An arginine in the charged C-terminal tail of an anti-sigma factor antagonist from Paracoccus lies between the VH and VL chains of the starting antibody Fv. The site extends from this tail to a leucine-rich surface formed by the target's N-terminal strands and a helix. All structures and binding changes reported here come from computational assessment of predicted interfaces, not from measurement.

Target: MQLTLLLQPDGLTIRVDEKRLDAAIATAFKDRVRGLIARGGPHVTLDLGGVEFMDSSGLGAVIAIYKAMPPGRQLTLTGLTPNVERVFQLTRMHTVLTIRKTGDAPEPPGDPDPGQKRPEE

Starting design: VH: QVQLVQSGAEVKKPGSSVKVSCKASGGTFFDEDLSWVRQAPGQGLEWMGGIDWKKLKVNYAQKFQGRVTITADESTSTAYMELSSLRSEDTAVYYCAREDDESEGLAFWGQGTLVTVSS VL: DIQMTQSPSSLSASVGDRVTITCRASQSVSKYLNWYQQKPGKAPKLLIYAISKLQSGVPSRFSGSGSGTDFTLTISSLQPEDFATYYCQQNQRYPDTFGQGTKVEIK

This is the structural model for those sequences.
């Protein structure tokens, strides 16, 4: 399954490059995104703008990713297509998940030492 | 071992954008930090930005903040650097470079991509 | 940003000479000081990392030393293939910064 990573100073954007987010790819998608989230980072956005269809397995994968977010970090969804947006509305997941319209930008969380790369010796 | 192959040379007009690709082969691409470094003709090396894979964070040199966007596609082992609002001063060779798991220096370098900005 | 200052900017030397290039950081870079060699038309090549550790495949005539803010690259006996430009780099803090380079030319 195909993902595009966009790394920016304010966070990680993960674009899903699959037309269908269904049972065929849901486990691989879930595991790969959870592995990326486990590395850390202040903010994660899932860009579902290319996803035209999502079933219950795909939705379950998104929920599992949401539950895996570290404390104090949020999962934002963006670019939802009409069919995918309807799935979130019909299941009422839009009340649990943060969904951002295309073009809206979140405020980045603060970085305690933005210049720190490696520890002192 | 790891090899980094960059996209070909480009000629661009002022005000446009360029997107340079960097494809890794022969190893794990996203386990170690990746940097973009440029070199204007006859000049030294200038770090533009890079990916910290441990923290899933992109850092940019202040000089390029707002003009450079670094992206990556793990499924194709390819990173991209896009520089917008090009000016003649952006004429340079653009390198991608990656750290090695043993050293924290930039052990692997792409062949470089010449970007020429002229009217 | 941490400024890296190399000295000299260029030098002329003969095969067999001992060559010393210095690099000074504007603040401590701990052990995160690296050296690169670049020949015309080529990408830089990592020589030394962590002040003094020799990268795999680099001849033992290259050595690095120093601490904190003051660092030295030494070529014990210059060879014909060593005529190049040399750069120091710190990667302790963002942004990574390079020295301005030292061109080693044939006398």
């Amino acid at each position: 399954m195909q993902l595009t990573l966009l790394l920016q100073p304010d966070g990680l954007t993960i674009r899903v490059d699959e037309k269908r987010l269904d049972a065929a790819i849901a486990t691989a998608f879930k595991d790969r995104v959870r592995g990326l989230i486990a590395r850390g980072g202040p903010h994660v956005t899932l860009d579902l703008g290319g996803v035209e269809f999502m079933d219950s397995s795909g939705l379950g994968a998104v929920i599992a990713i949401y539950k895996a977010m570290p404390p104090g970090r949020q999962l934002t969804l963006t670019g939802l297509t009409p069919n995918v947006e309807r799935v979130f509305q019909l299941t009422r997941m839009h009340t649990v998940l943060t969904i951002r319209k295309t073009g809206d930008a979140p405020e980045p969380p603060g970085d305690p030492d933005p210049g720190q790369k490696r520890p002192e010796e | 071992q790891v090899q980094l192959v960059q996209s070909g040379a480009e000629v661009k007009k002022p005000g446009s954008s360029v997107k340079v690709s960097c494809k890794a082969s022969g190893g794990t691409f996203f386990d170690e930090d990746l940097s973009w470094v440029r070199q204007a003709p006859g000049q030294g090396l200038e770090w533009m930005g890079g990916i910290d894979w441990k923290k899933l964070k992109v850092n940019y040199a202040q000089k390029f903040q707002g003009r450079v966007t670094i992206t990556a596609d793990e499924s194709t082992s390819t990173a991209y650097m896009e520089l917008s609002s090009l000016r003649s001063e952006d004429t340079a060779v653009y390198y991608c470079a990656r750290e090695d798991d043993e050293s924290e220096g930039l052990a692997f370098w792409g062949q470089g991509t010449l970007v020429t900005v002229s009217s | 940003d941490i400024q890296m200052t190399q000295s000299p900017s260029s030098l002329s030397a003969s095969v067999g000479d001992r060559v010393t290039i210095t690099c000074r950081a504007s603040q401590s870079v701990s052990k995160y000081l690296n050296w690169y060699q670049q020949k015309p038309g080529k990408a830089p090549k990592l020589l030394i990392y962590a002040i003094s550790k020799l990268q795999s495949g680099v001849p033992s005539r290259f050595s690095g030393s120093g601490s904190g803010t003051d660092f030295t690259l030494t070529i014990s006996s210059l060879q014909p293939e060593d005529f190049a430009t040399y750069y120091c780099q710190q990667n302790q803090r963002y942004p990574d910064t390079f020295g301005q380079g030292t061109k080693v030319e044939i006398k």

Numbering is sequential along each chain, and residues without a VH or VL label belong to the target. Each trial is compared with the incumbent, the best design so far.

## Trial 1

With VL p.Asn91Asp/p.Gln92Asn, the binder is predicted to bind about as before. VL Asp91 adds a salt bridge to Arg118, but VH Glu99 loses its own, and the shorter VL Asn92 gives up hydrogen bonds to the tail's backbone. Gains and losses appear to cancel, and the starting design stays.

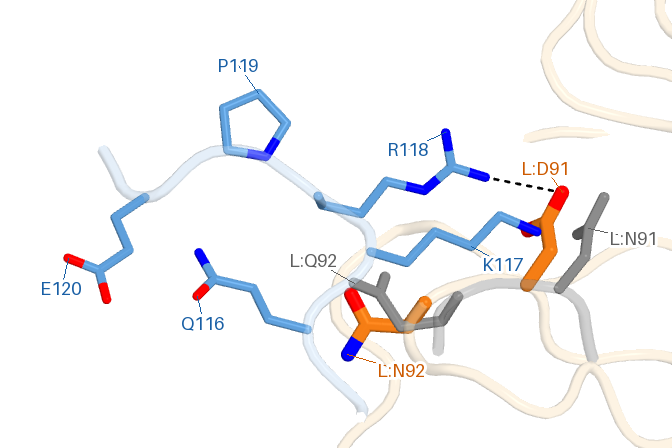
VL p.Asn91Asp/p.Gln92Asn beside Lys117 and Arg118, with old side chains gray, new ones orange and target residues blue. Each close-up shows one of several predicted models, with close polar atoms joined by dashes; the discussion ignores those that don't recur across predictions.

## Trial 2

VH p.Leu56Ser with VL p.Asp96Asn amounts to a predicted downgrade and is discarded. In the incumbent, VH Leu56 in CDR-H2 packs against Leu12, Leu36 and Arg39, while VL Asp96 pairs with Lys117. The variant has no reliable pose, so lost hydrophobic bulk and lost charge are only possible causes.

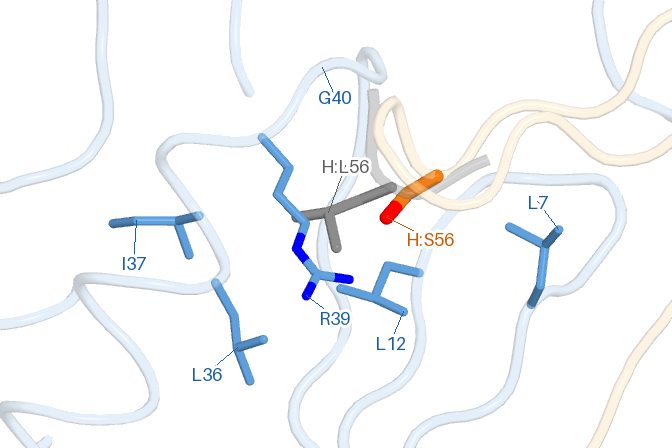
VH p.Leu56Ser near Leu12, Leu36 and Arg39.

## Trial 3

For VH p.Lys55Arg/p.Glu104Leu, computed binding is essentially unchanged. VH Arg55 keeps the backbone hydrogen bond to Gly41 and adds a bond to the Lys117 backbone. VH Leu104 still lies against Arg118 but cannot form a salt bridge, and VL Lys31 loses Glu121. Neither replacement is kept.

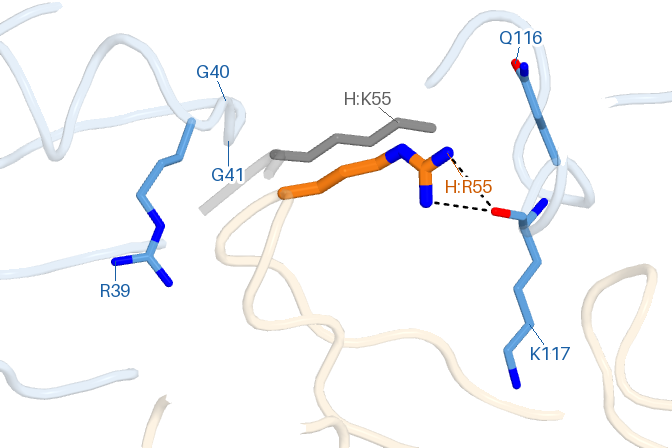
VH p.Lys55Arg near Gly41 and Lys117.

## Trial 4

With VH p.Val58Phe and VL p.Ser28Asp/p.Tyr94Phe, the binder is expected to bind far less avidly. Beforehand, VH Val58 touches Leu7, VL Tyr94 rests on Gly115 and Lys117, and VL Ser28 has no stable contact. A ring may crowd Leu7, but without a dependable pose the cause is unresolved. The incumbent stands.

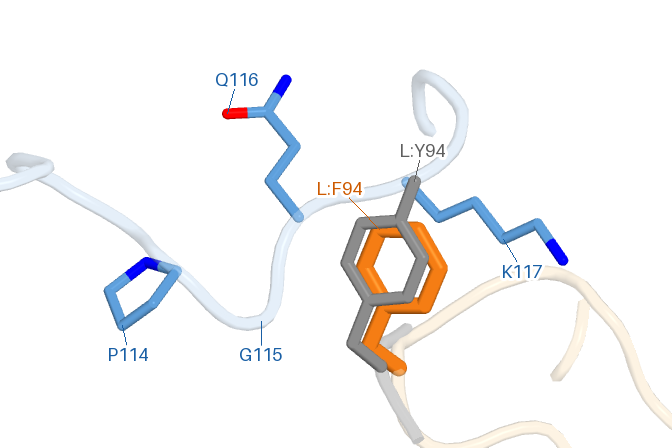
VL p.Tyr94Phe beside Pro114, Gly115 and Lys117.

## Trial 5

VH p.Trp53Gly/p.Lys54Glu with VL p.Tyr94Phe is a large predicted upgrade and becomes the incumbent. Removing the VH Trp53 ring sacrifices packing on Leu5 and Leu7, but VH Phe30 now reaches Leu5. VH Glu54, like the lysine before it, only grazes Arg39, though its charge should suit that neighbor better. VL Phe94 keeps its backbone bond to Gly115 and packs against Pro114 and Lys117. The interface may settle better without the bulky tryptophan, but no replacement is tested alone.

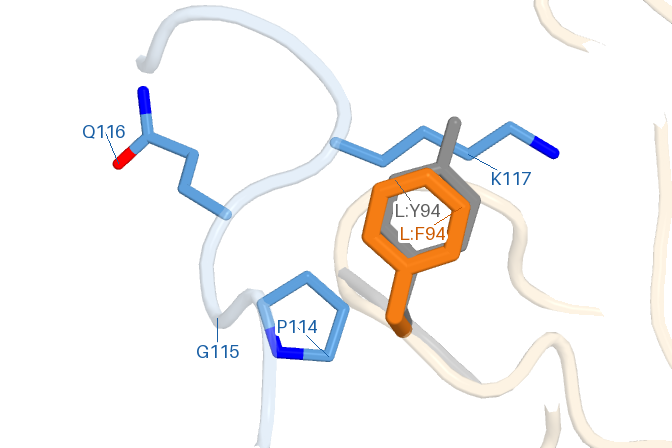
VL p.Tyr94Phe near Pro114, Gly115 and Lys117, with the old binder superposed on the new pose.

## Trial 6

For VH p.Lys55Arg with VL p.Phe94Trp, modelled binding stays about level. VH Arg55, like lysine, merely skims the loop around Gly40. VL Trp94 retains Gly115 and Lys117 but loses packing on Pro114. New backbone bonds from CDR-H2 to Arg39 bring no net benefit, and the incumbent remains.

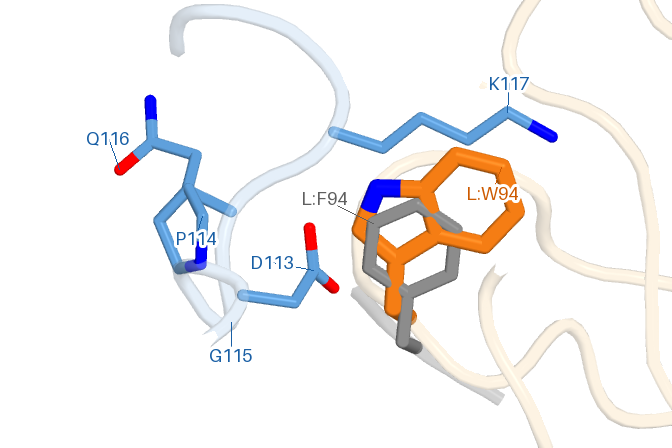
VL p.Phe94Trp near Pro114, Gly115 and Lys117.

## Trial 7

With VH p.Leu56Ile and VL p.Phe94Tyr, the binder is predicted to bind much as before, so neither is adopted. VH Ile56 preserves hydrophobic contact with Leu12, and VL Tyr94 makes the same contacts as phenylalanine. Tolerance of the restored hydroxyl suggests that the gain in trial 5 owes more to the VH pair.

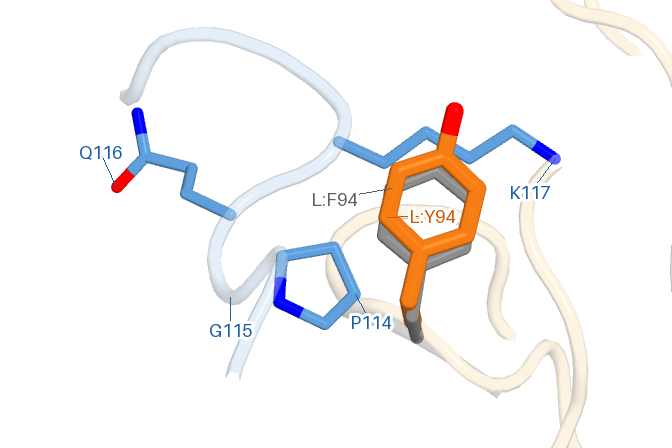
VL p.Phe94Tyr beside Pro114, Gly115 and Lys117.

## Trial 8

VL p.Ser30Tyr/p.Arg93Ala/p.Asp96Ser is computed to be roughly neutral and is not retained. VL Tyr30 trades a bond to the Glu121 backbone for packing and hydrogen bonding with Glu120. VL Ala93 largely withdraws from Gly115 and Gln116, and VL Ser96 loses the Lys117 salt bridge. Those contacts may be dispensable, or offset by the tyrosine and by new CDR-H2 contacts with Arg39.

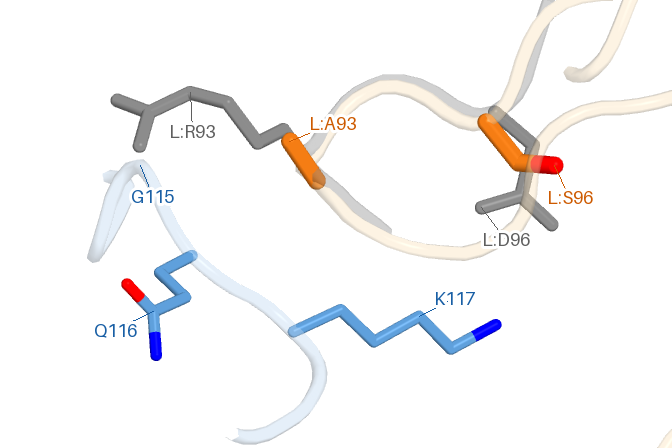
VL p.Arg93Ala/p.Asp96Ser near Gly115, Gln116 and Lys117.

## Trial 9

For VH p.Gly53Ser with VL p.Tyr32Met, predicted binding improves, and both are carried forward. VH Ser53 has no persistent target contact. VL Met32, in CDR-L1, packs on Arg118 as tyrosine does but lacks its hydrogen bond to the Pro119 backbone. VH Lys55 gains packing on Gly40, while VL loses further bonds to the tail. These contacts do not explain the gain, although serine could steady its loop and flexible methionine could fit the arginine better.

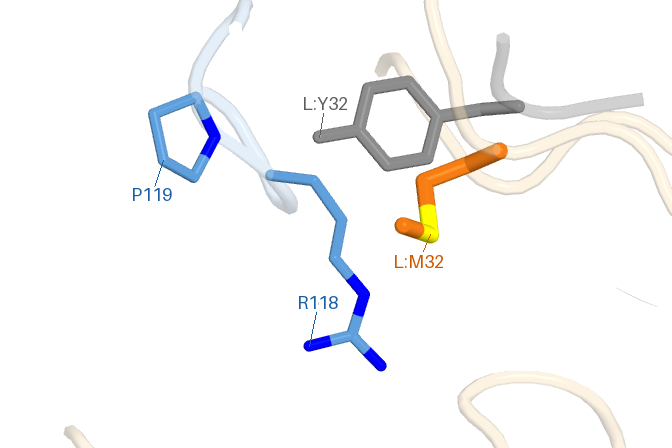
VL p.Tyr32Met beside Arg118 and Pro119.

## Trial 10

With VH p.Lys55Ser/p.Leu56Ala, the binder is expected to bind far more weakly. VH Ser55 loses the lysine's packing on Gly40 and its salt bridge to Asp113. VH Ala56 still touches Leu12 but no longer reaches Leu36, and VH Phe30 loses Leu7. Shortening both side chains probably leaves this surface underfilled, and the incumbent is kept.

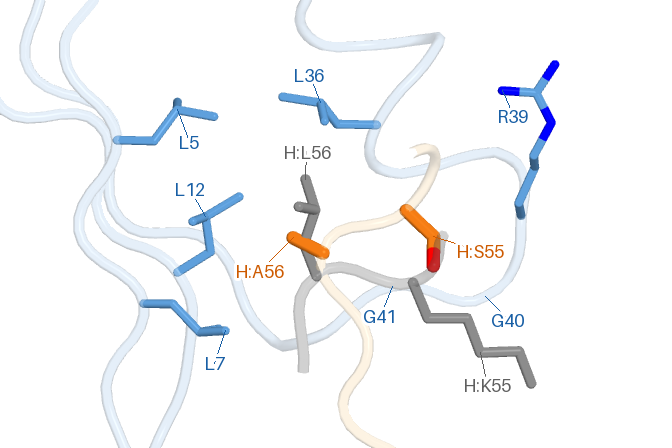
VH p.Lys55Ser/p.Leu56Ala near Leu12, Leu36 and Gly40.

## Trial 11

VH p.Glu104Leu with VL p.Met32Phe/p.Asp96Leu counts as a predicted downgrade and is dropped. VH Leu104 packs on Arg118, which the glutamate hardly contacts, and VL Phe32 preserves the methionine's contact there. VL Leu96 touches Lys117 without a salt bridge, although VH Asp33 forms one. Exchanging two acids for leucines may suit this basic segment poorly.

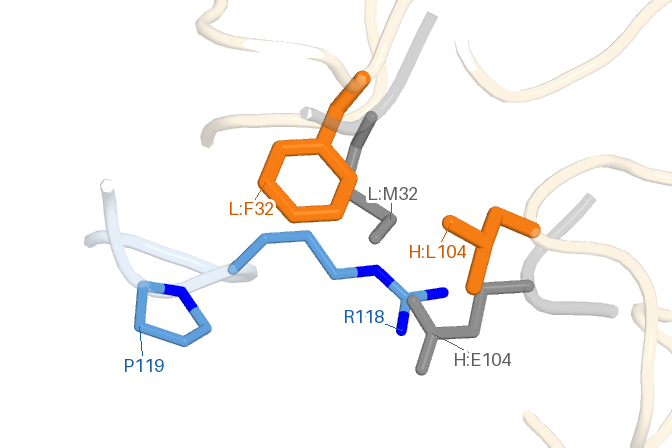
VL p.Met32Phe and VH p.Glu104Leu around Arg118 and Pro119.

## Trial 12

For VH p.Leu56Asp with VL p.Asn91Phe/p.Arg93Lys, computed binding deteriorates sharply, and the incumbent holds. The original VL side chains only brush the tail, whereas VH Leu56 packs against Leu12 and Leu36. A carboxylate among leucines is a plausible liability, but no trustworthy pose emerges to test this.

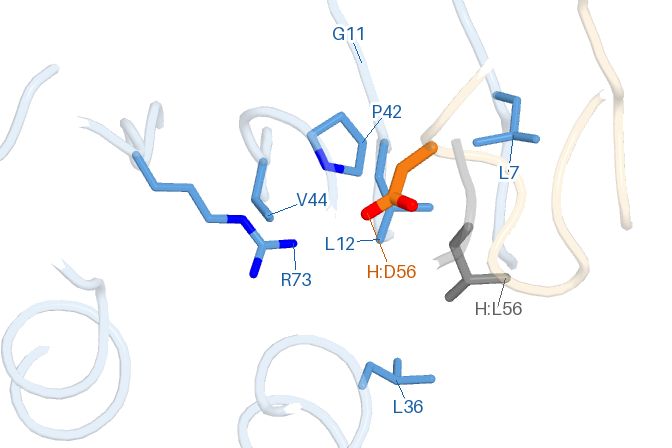
VH p.Leu56Asp near Leu7, Leu12 and Leu36, with the variant superposed on the earlier design's pose.

## Trial 13

With VH p.Phe30Val/p.Asp33Trp/p.Glu104Gln, the binder is predicted to bind far less avidly, and the set is rejected. In the incumbent, VH Phe30 covers Leu5 and Leu7, VH Asp33 pairs with Arg118, and VH Glu104 is marginal. The variant's pose is uncertain, but valine offers less hydrophobic reach and tryptophan cannot supply the charge.

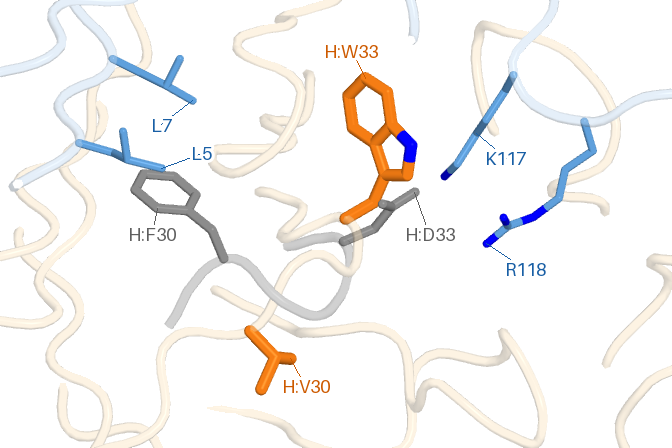
VH p.Phe30Val/p.Asp33Trp near Leu5, Leu7 and Arg118, with the variant superposed on the earlier design's pose.

## Trial 14

VH p.Phe30Glu with VL p.Met32Asp is a large modelled downgrade and is set aside. VH Glu30 exchanges packing on Leu5 and Leu7 for a salt bridge to Arg39, and VL Asp32 turns packing on Arg118 into an ion pair. The new charges apparently fail to repay the lost nonpolar contact, perhaps because they must shed water to bind.

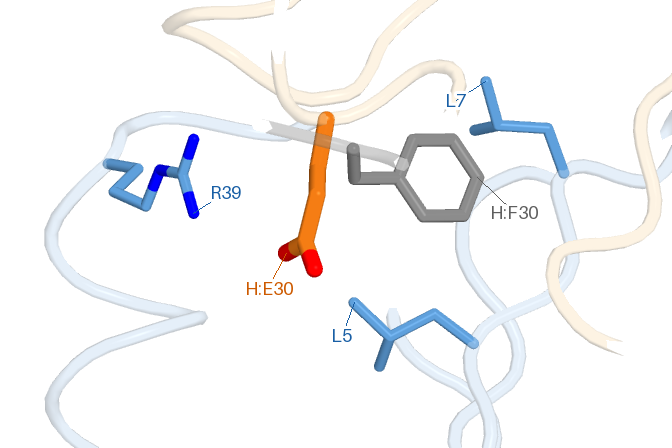
VH p.Phe30Glu near Leu5, Leu7 and Arg39.

## Trial 15

For VH p.Glu104Leu with VL p.Met32Trp/p.Arg93Tyr, predicted binding declines, and the incumbent stays. VH Leu104 and VL Trp32 both pack on Arg118, the tryptophan also bonds to the Pro119 backbone, and VL Tyr93 gains packing on Gln116. VH Lys55 loses Gly40, as in trial 11, but the mostly richer contacts do not account for the decline.

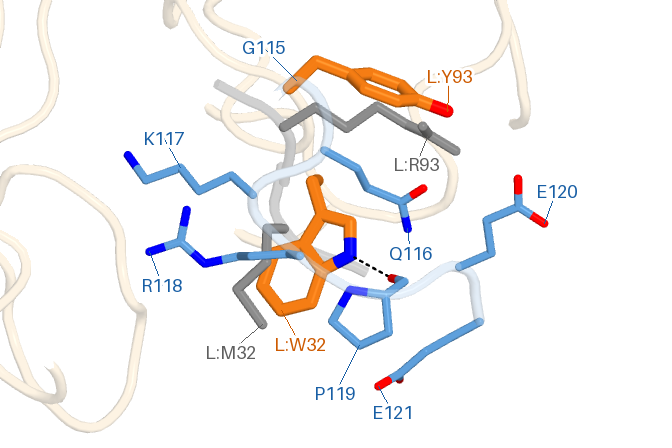
VL p.Arg93Tyr/p.Met32Trp along Gln116, Arg118 and Pro119.

## Final design and target preferences

The best design is that of trial 9, carrying VH p.Trp53Ser/p.Lys54Glu and VL p.Tyr32Met/p.Tyr94Phe. It has a confidently modelled interface and is predicted to bind far better than the start.

Final design: VH: QVQLVQSGAEVKKPGSSVKVSCKASGGTFFDEDLSWVRQAPGQGLEWMGGIDSEKLKVNYAQKFQGRVTITADESTSTAYMELSSLRSEDTAVYYCAREDDESEGLAFWGQGTLVTVSS VL: DIQMTQSPSSLSASVGDRVTITCRASQSVSKMLNWYQQKPGKAPKLLIYAISKLQSGVPSRFSGSGSGTDFTLTISSLQPEDFATYYCQQNQRFPDTFGQGTKVEIK

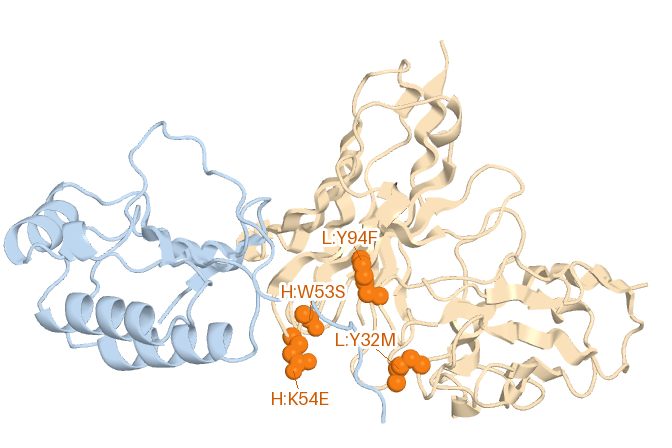
The final complex, with the target pale blue, the binder pale orange and side chains that differ from the start as orange spheres.

The predictions favor hydrophobic cover for Leu5, Leu7, Leu12 and Leu36, supplied by VH Phe30, VH Ile51 and VH Leu56, with isoleucine tolerated at the last position. Alongside, the backbones of VH framework residues Ala72 and Glu74 bond to the target's first strand. A small residue at VH 53 with glutamate at VH 54 is favored over the original pair.

Along the tail, the favored design matches charges: VH Lys55 with Asp113, VH Lys57 with Asp111, VH Asp33 and VH Glu99 with Arg118, and VL Asp96 with Lys117, although one variant loses that last pair at no net predicted cost. VL Met32 packs on Arg118, and VL 94 accepts any of the aromatics tried.

Because every trial combines replacements, the cautions are inferences. The predictions disfavor shrinking or charging VH 30 and VH 56, combining a large ring at VL 32 with VH Leu104, and trading hydrophobic packing for extra salt bridges.